# Fitting a minibinder to a loop and helix surface of Phl p 11

This site on Phl p 11, a pollen allergen of timothy grass (Phleum pratense), poses a mixed chemical problem. Its loops expose backbone groups and charged side chains beside aromatic rings, and a neighboring helix adds a nonpolar patch. A binder has to cover the greasy parts while replacing the hydrogen bonds that the polar parts would make with water. All structures and binding outcomes here are computed, not measured.

Target sequence: DKGPGFVVTGRVYCDPCRAGFETNVSHNVQGATVAVDCRPFNGGESKLKAEATTDGLGWYKIEIDQDHQEEICEVVLAKSPDTTCSEIEEFRDRARVPLTSNNGIKQQGIRYANPIAFFRKEPLKECGGILQAYDLRDAPETP

Starting design, 64 residues: MDKEKIEEVIKDLPEEDKKFVKATLKRYQPYYEKYGKDFVKKLVKIEQEKTGEDPLKYVLQILN

Folding the sequences together gives this model.
Amino acid sequence: DKGPGFVVTGRVYCDPCRAGFETNVSHNVQGATVAVDCRPFNGGESKLKAEATTDGLGWYKIEIDQDHQEEICEVVLAKSPDTTCSEIEEFRDRARVPLTSNNGIKQQGIRYANPIAFFRKEPLKECGGILQAYDLRDAPETP
Amino acid sequence: MDKEKIEEVIKDLPEEDKKFVKATLKRYQPYYEKYGKDFVKKLVKIEQEKTGEDPLKYVLQILN
């Protein structure tokens, strides 16, 4: 409680359709391991800053008590407890944590990372029908 | 998918964006084969809206 600090929070889910977004057949992943990695803007290796596991609703909460003003930080998937939904897709395995001095409080600030997901190796058989019935249809002359 | 159009759209992109586009198209490939281009275009638009990933605009260009 003597310096800048952040609380990073976010949610982990299973994407069983490999859709790239959450659907009505997705579920929250309890017990998943996530890590916060940071790397300097000017180059250098990413360094592990913290790890956490998700709660019963798929949320993690990671307290970071360091100032990261010159670093790029991401929340990265590490391990799924669900062997049926444990695939990590390179461009869907992390969420950048938007740390800005204009929005943070000096001692503590809550930063919400985008939800990230593990994937099934193969989509559920019903996913085609589910995605067709999902509420997305273009209007007849879509913008 | 049209491989020549894919290469035309991505040829001048940074390598990371090329990889992003290729990975995204690969992930959608089963849906493209079964349901076609317009279906996948709708899915990509949803992903773009929900994730905000800028390189998805190139995936949409390929699917036009």

The binder presents helices 2 and 3 to the site. Each trial mutates the parent sequence, meaning the best design so far, and is compared with it. Mutations are always in the binder, and target residues are labelled as such.

## Trial 1: F20M/R27E/F39Y

In helix 2, F20 rests on target F91 and R92, while R27 hydrogen-bonds to the backbone of target R18 and A19. F39, in helix 3, covers target L131 and Q132.

Predicted affinity falls sharply, and no reliable binding mode emerges. Glutamate cannot donate arginine's hydrogen bonds, a plausible cause, although both phenylalanines change too.

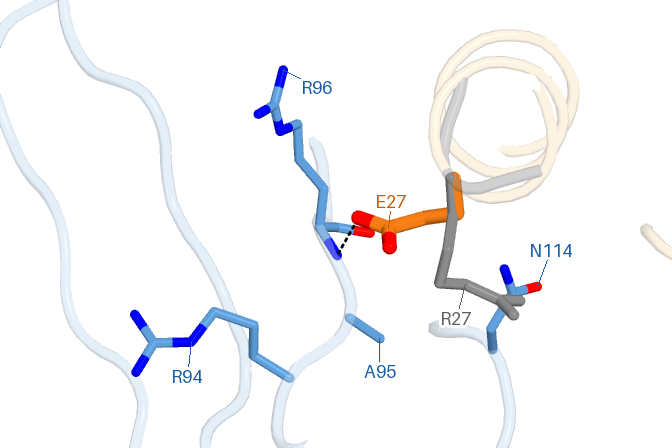
R27E, with the old binder laid onto the new pose, showing the old side chain in gray, the new one in orange and target R94, A95, R96 and N114 in blue. Dashes in these pictures mark polar contacts in a single prediction; the description keeps to bonds found in a majority of the models.

## Trial 2: T51N/E53D/L56H

T51, in helix 3, grazes target G20 and N114. E53 in the following loop and L56 in helix 4 only brush target R92.

The variant is a better predicted binder and becomes the parent sequence. N51 hydrogen-bonds to the backbone of target G20 and lies against target R92, with which D53 forms a salt bridge. H56 stays marginal. Turning glancing contacts into defined polar ones probably helps, but no single mutation can take the credit.

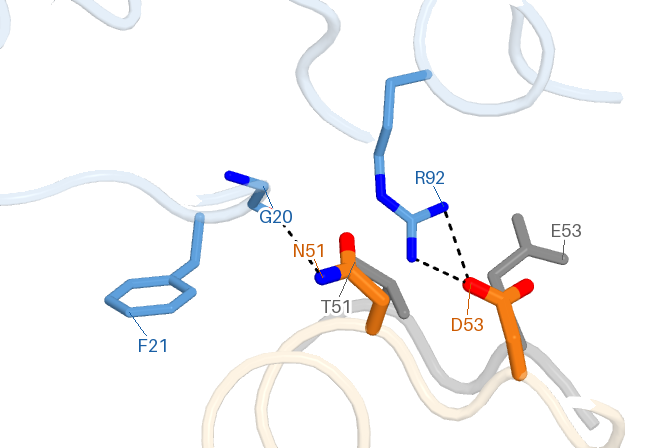
T51N and E53D with target G20, F21 and R92.

## Trial 3: L13M/K34E/D53R

L13, in a loop, and K34, in helix 2, have no steady target contact. D53 pairs with target R92.

The modelled interaction gets weaker. R53 loses the salt bridge and merely skims target F91, while R27 loses contact with target E89. These losses may contribute, though an indirect effect of the other mutations is also possible.

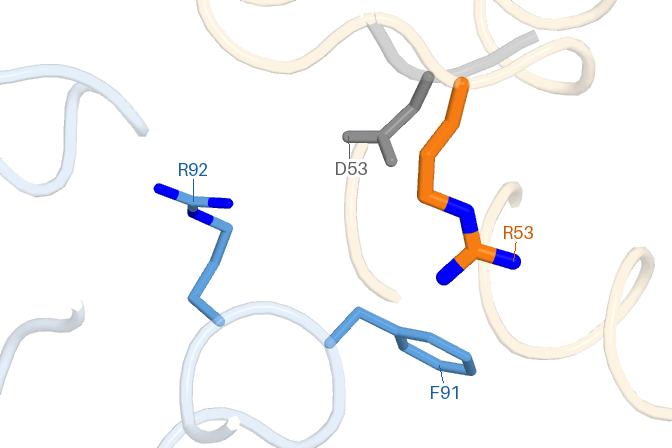
D53R with target F91 and R92.

## Trial 4: R27F/Y35S/F39L

R27 bonds to the backbone of target R18 and A19. Y35, in helix 2, lies over target G128, and F39 meets target G128 and Q132.

This design underperforms in silico. F27 fits among target R18, G20, E89, R92 and F119, with a backbone hydrogen bond to that R18. S35 bonds to target Q132 and L39 touches target L131, which L43 no longer reaches. A phenyl ring seems to fill arginine's space without replacing its polar side chain, and shrinking two aromatics may add to the cost.

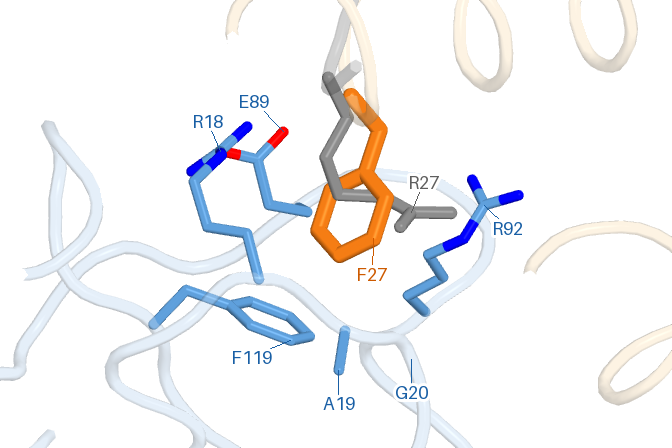
R27F with target R18, A19, G20, E89, R92 and F119.

## Trial 5: A23K/Y28L/V59I

In helix 2, A23 touches target F91 and Y28 hydrogen-bonds to the backbone of target A19. V59, in helix 4, makes no lasting target contact.

Predicted affinity rises, and all three mutations are carried forward. K23 lies along target E90 and F91, and both it and K19 form salt bridges with that glutamate. L28 gives up the hydrogen bond, and I59 stays off the interface. Lysine plausibly suits this spot by offering a hydrocarbon stem to the ring and a positive tip to the acid.

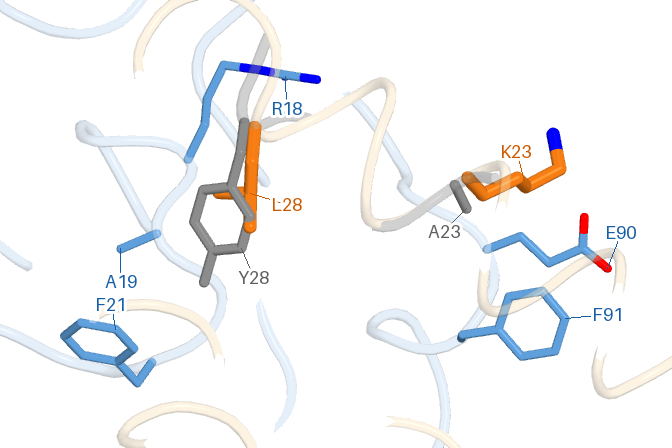
A23K and Y28L with target R18, A19, F21, E90 and F91.

## Trial 6: F20L/D53K/H56L

F20 contacts target F91, D53 pairs with target R92, and H56 has no steady partner.

The result is about level by the score, so the parent sequence stays. L20 still covers target F91, while K53 forms no salt bridge. K19 loses target E90, but K42 pairs with target D135 and K50 bonds to target Y134. The bridge from position 53 appears dispensable, or these gains offset it.

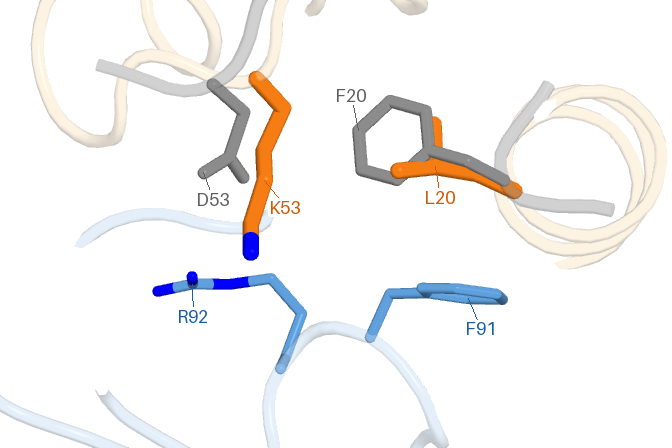
F20L and D53K with target F91 and R92.

## Trial 7: I10V/E49A/N51T

I10, in helix 1, is off the interface. In helix 3, E49 leans on target L136 and N51 bonds to the backbone of target G20.

Predicted affinity hardly moves, and nothing is kept. A49 retains only faint contacts, while T51 hydrogen-bonds to target R92 instead of G20. One polar contact may be standing in for another.

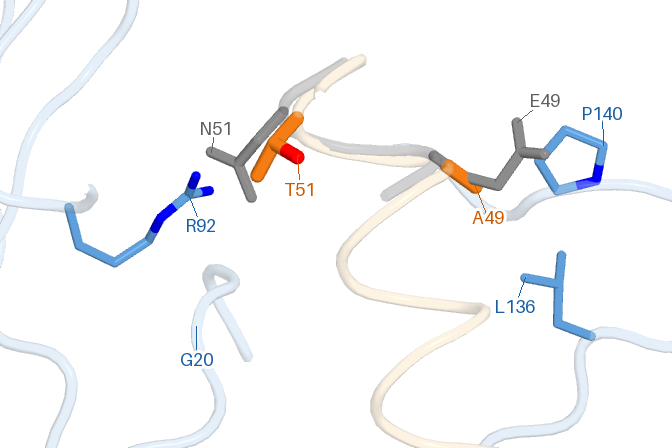
N51T and E49A with target G20, R92, L136 and P140.

## Trial 8: R27K/Y35H/K42F

R27 holds the backbone of target R18 and A19, and Y35 covers target G128. From helix 3, K42 hydrogen-bonds to the backbone of target L131, Q132 and Y134.

The variant is a far poorer predicted binder, with no trustworthy placement on the target. Phenylalanine cannot donate hydrogen bonds at the end of the target helix, and lysine lacks arginine's flat array of donors. Either loss could matter, as could the change at 35.

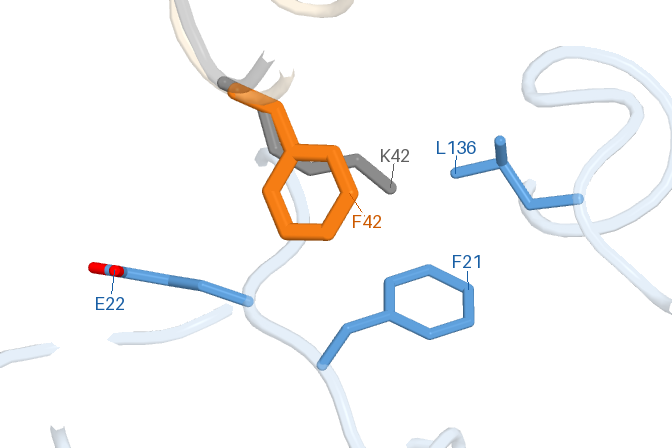
K42F, with the old binder laid onto the new pose, and target F21, E22 and L136.

## Trial 9: K23G/Y31F/E47F

K23 pairs with target E90, and E47, in helix 3, with target R92. Y31, in helix 2, bonds to the backbone of target C17 and nestles against target P123, C127 and L131.

The modelled interaction gets much weaker, and the binder's position becomes uncertain. All three polar groups disappear together, and glycine may also loosen helix 2, so the causes cannot be separated.

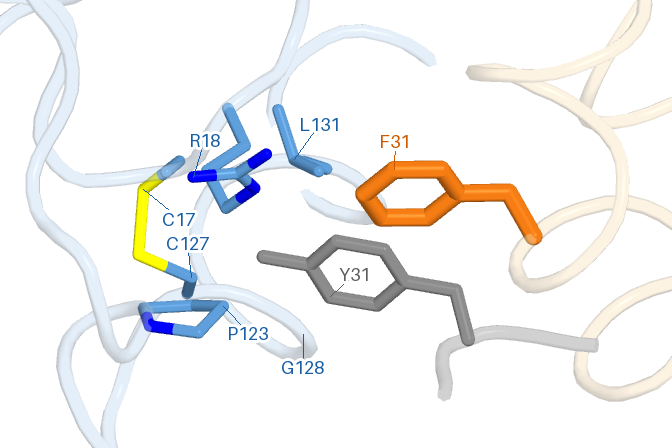
Y31F with target C17, R18, P123, C127, G128 and L131.

## Trial 10: R27N/L43F

Besides its hydrogen bonds, R27 lies against target R18, E89 and F119. L43, in helix 3, contacts target F21 and L131.

By the score this pair is far inferior, and it yields no dependable complex. Asparagine is probably too short to reach arginine's partners, and phenylalanine may crowd the space that leucine fills.

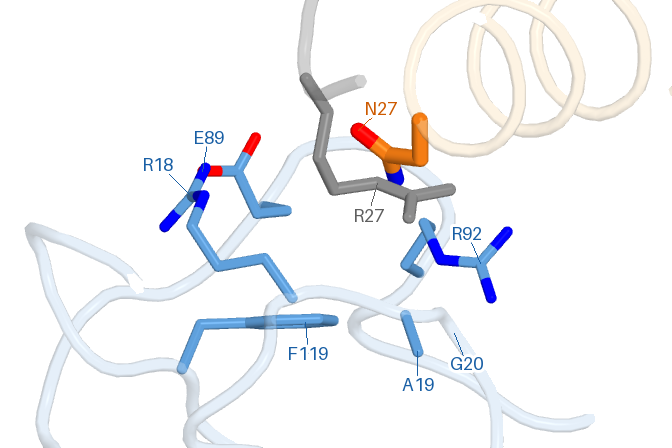
R27N with target R18, A19, G20, E89, R92 and F119.

## Trial 11: F20M/L43W/N51Y

F20 touches target F91, L43 meets target F21 and L131, and N51 bonds to the backbone of target G20.

Predicted affinity drops steeply. The arrangement is too uncertain to read contacts from, but added bulk at 43 and 51 could keep helix 3 from seating.

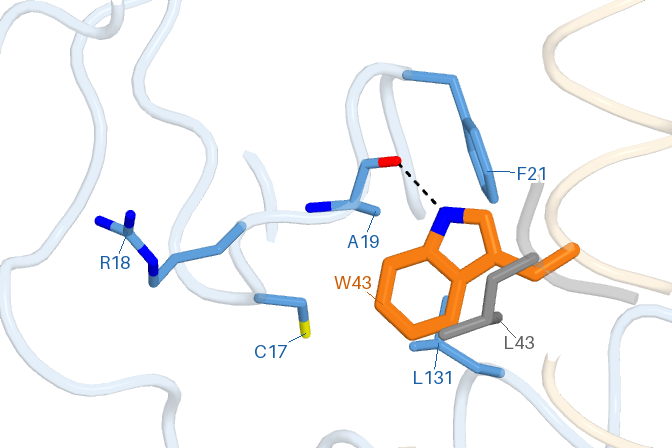
L43W with target C17, R18, A19, F21 and L131.

## Trial 12: Y31L/Y35S

Y31 links the backbone of target C17 with target P123, C127 and L131. One turn along, Y35 covers target G128.

The design underperforms in silico. L31 keeps only target P123, and S35 scarcely reaches target G128. A new salt bridge from K34 to target E122 does not make up the difference. The smaller side chains likely leave the target helix poorly covered, and leucine has no hydroxyl to offer the backbone.

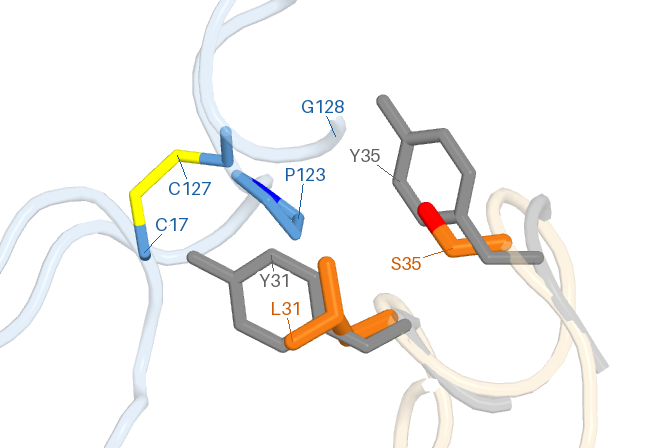
Y31L and Y35S, with the old binder laid onto the new pose, and target C17, P123, C127 and G128.

## Trial 13: L25F/E49K/D53R

L25, in helix 2, has no regular target contact. E49 touches target L136, and D53 pairs with target R92.

The modelled interaction is essentially unchanged, and the parent sequence stands. K49 reaches along the target's tail, with hydrogen bonds to L136 and T142, while R53 loses the salt bridge. Gain and loss may cancel, or contacts with a probably flexible tail may be worth little.

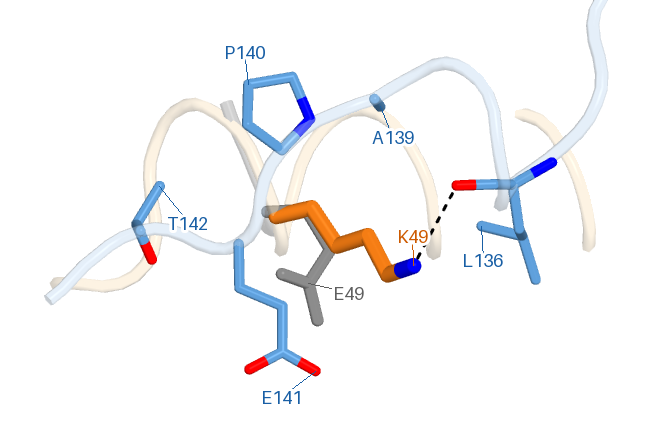
E49K with target L136, A139, P140, E141 and T142.

## Trial 14: Y35V/N51W

Y35 sits over target G128, and N51 engages target G20 and R92.

This is a poorer predicted binder. W51 keeps both partners, including the hydrogen bond, whereas V35 shifts to target Q132. K42 and L43 both lose target L131, suggesting that one or both mutations disturb the fit against the target helix.

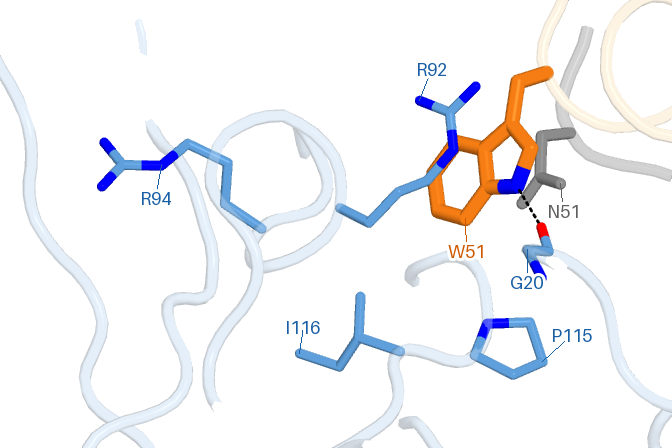
N51W with target G20, R92, R94, P115 and I116.

## Trial 15: T24I/K34E

Neither T24 nor K34, both in helix 2, touches the target consistently.

Predicted affinity rises slightly, and both mutations enter the parent sequence. I24 just grazes target R92 and E34 has no steady partner, so the contacts do not explain this small gain.

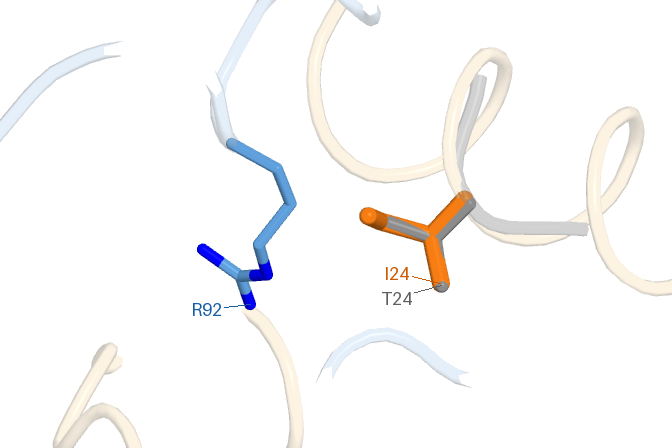
T24I with target R92.

## Trial 16: L28K/N51P

L28 lightly touches target R18 and A19. N51 bonds to the backbone of target G20 and rests on target R92.

The variant is far inferior by the score. K28 gains a hydrogen bond to the backbone of target A19, but P51 disengages, I46 loses target Y134 and K50 loses target F21. Proline, lacking a backbone NH, may distort the end of helix 3. Placing a charge at 28 could also be costly.

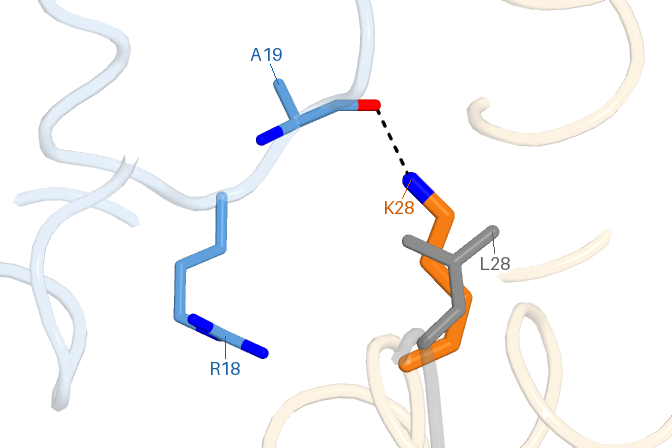
L28K with target R18 and A19.

## Trial 17: R27W/K50G

R27 bonds to the backbone of target R18 and A19, and K50, in helix 3, lies against target F21.

The modelled interaction gets far weaker, without a convincing docking geometry. Tryptophan is probably too bulky and too poor in donors to mimic arginine. Glycine meanwhile removes the side chain at 50 and may fray the helix.

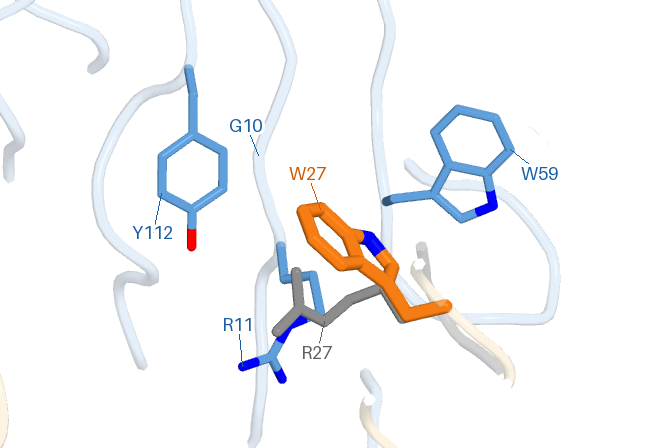
R27W, with the old binder laid onto the new pose, and target G10, R11, W59 and Y112.

## Trial 18: E16V/I46M/H56Q

E16, in helix 2, touches target F91. I46, in helix 3, contacts target F21, Y134 and L136. In the current parent sequence, H56 hydrogen-bonds to target R92.

Predicted affinity falls. V16 keeps its contact, but M46 misses target L136 and Q56 loses the hydrogen bond. Branched isoleucine may fill this nonpolar patch better than flexible methionine, although that change is not isolated.

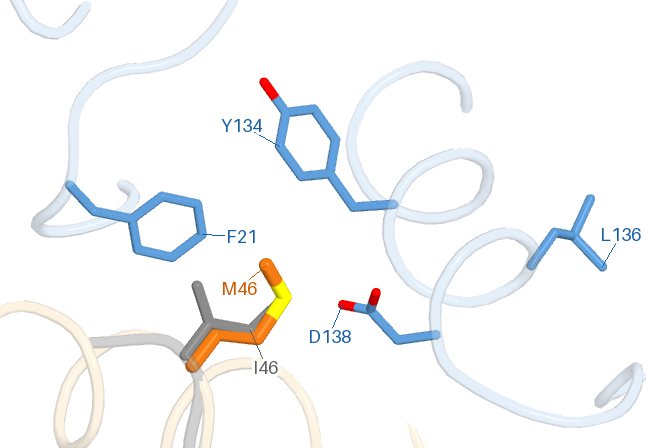
I46M with target F21, Y134, L136 and D138.

## Trial 19: F20L/E49K/K50N

F20 rests on target F91, E49 on target L136 and K50 on target F21.

The design underperforms in silico by a wide margin. L20 touches target E90 and F91 and N50 keeps target F21, but K49 finds no steady partner. E16 and K19 lose target F91, and K19 also loses its salt bridge. F20L and E49K each appear in an earlier neutral trial, so suspicion falls on K50N or on the combination.

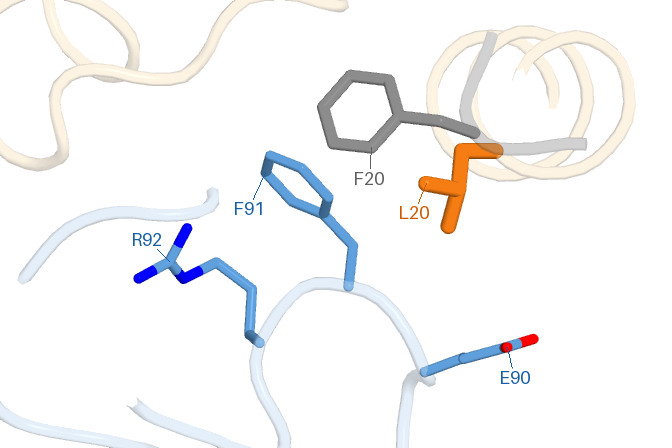
F20L with target E90, F91 and R92.

## The resulting design

The best design comes from trial 15. It carries A23K/T24I/Y28L/K34E/T51N/E53D/L56H/V59I and is a far better predicted binder than the start, with a confidently modelled interface.

Final sequence: MDKEKIEEVIKDLPEEDKKFVKKILKRLQPYYEEYGKDFVKKLVKIEQEKNGDDPHKYILQILN

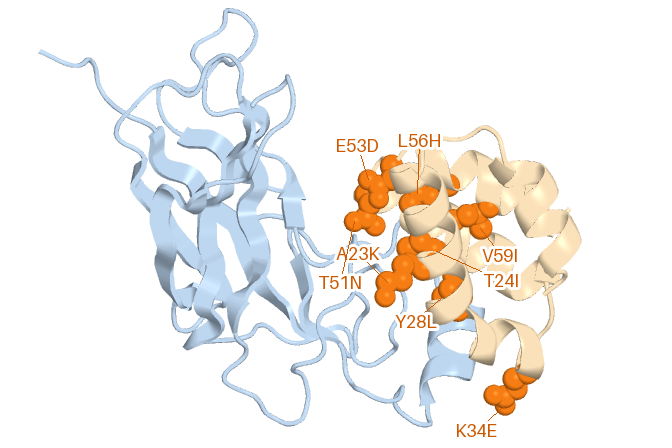
The whole final complex, with the target in pale blue, the binder in pale orange and side chains that differ from the start as orange spheres.

## What this target wants

Because mutations come in groups, preferences at single positions are inferences. At the center, the predictions favor hydrogen-bond donors that reach exposed backbone: R27 for target R18 and A19, Y31 for target C17, and K42 for the end of the target helix. Around these they favor fitted nonpolar cover, with aromatic Y35 and F39 over that helix, aliphatic L43 and I46 among target F21, L131, Y134 and L136, and the long stem of K50 on target F21.

The clearest predicted gains accompany polar changes at the edges. Lysines at 19 and 23 suit target E90 and F91, alongside a nonpolar residue at 20. E47, D53 and H56 gather around target R92, together with a small polar residue at 51, although the acid at 53 can be lost without net cost in some combinations.

The predictions disfavor every tested design that replaces R27, Y31, Y35 or K50, puts an aromatic at 43, or places a large ring or proline at 51. Extra contacts with the target's tail bring no evident predicted benefit.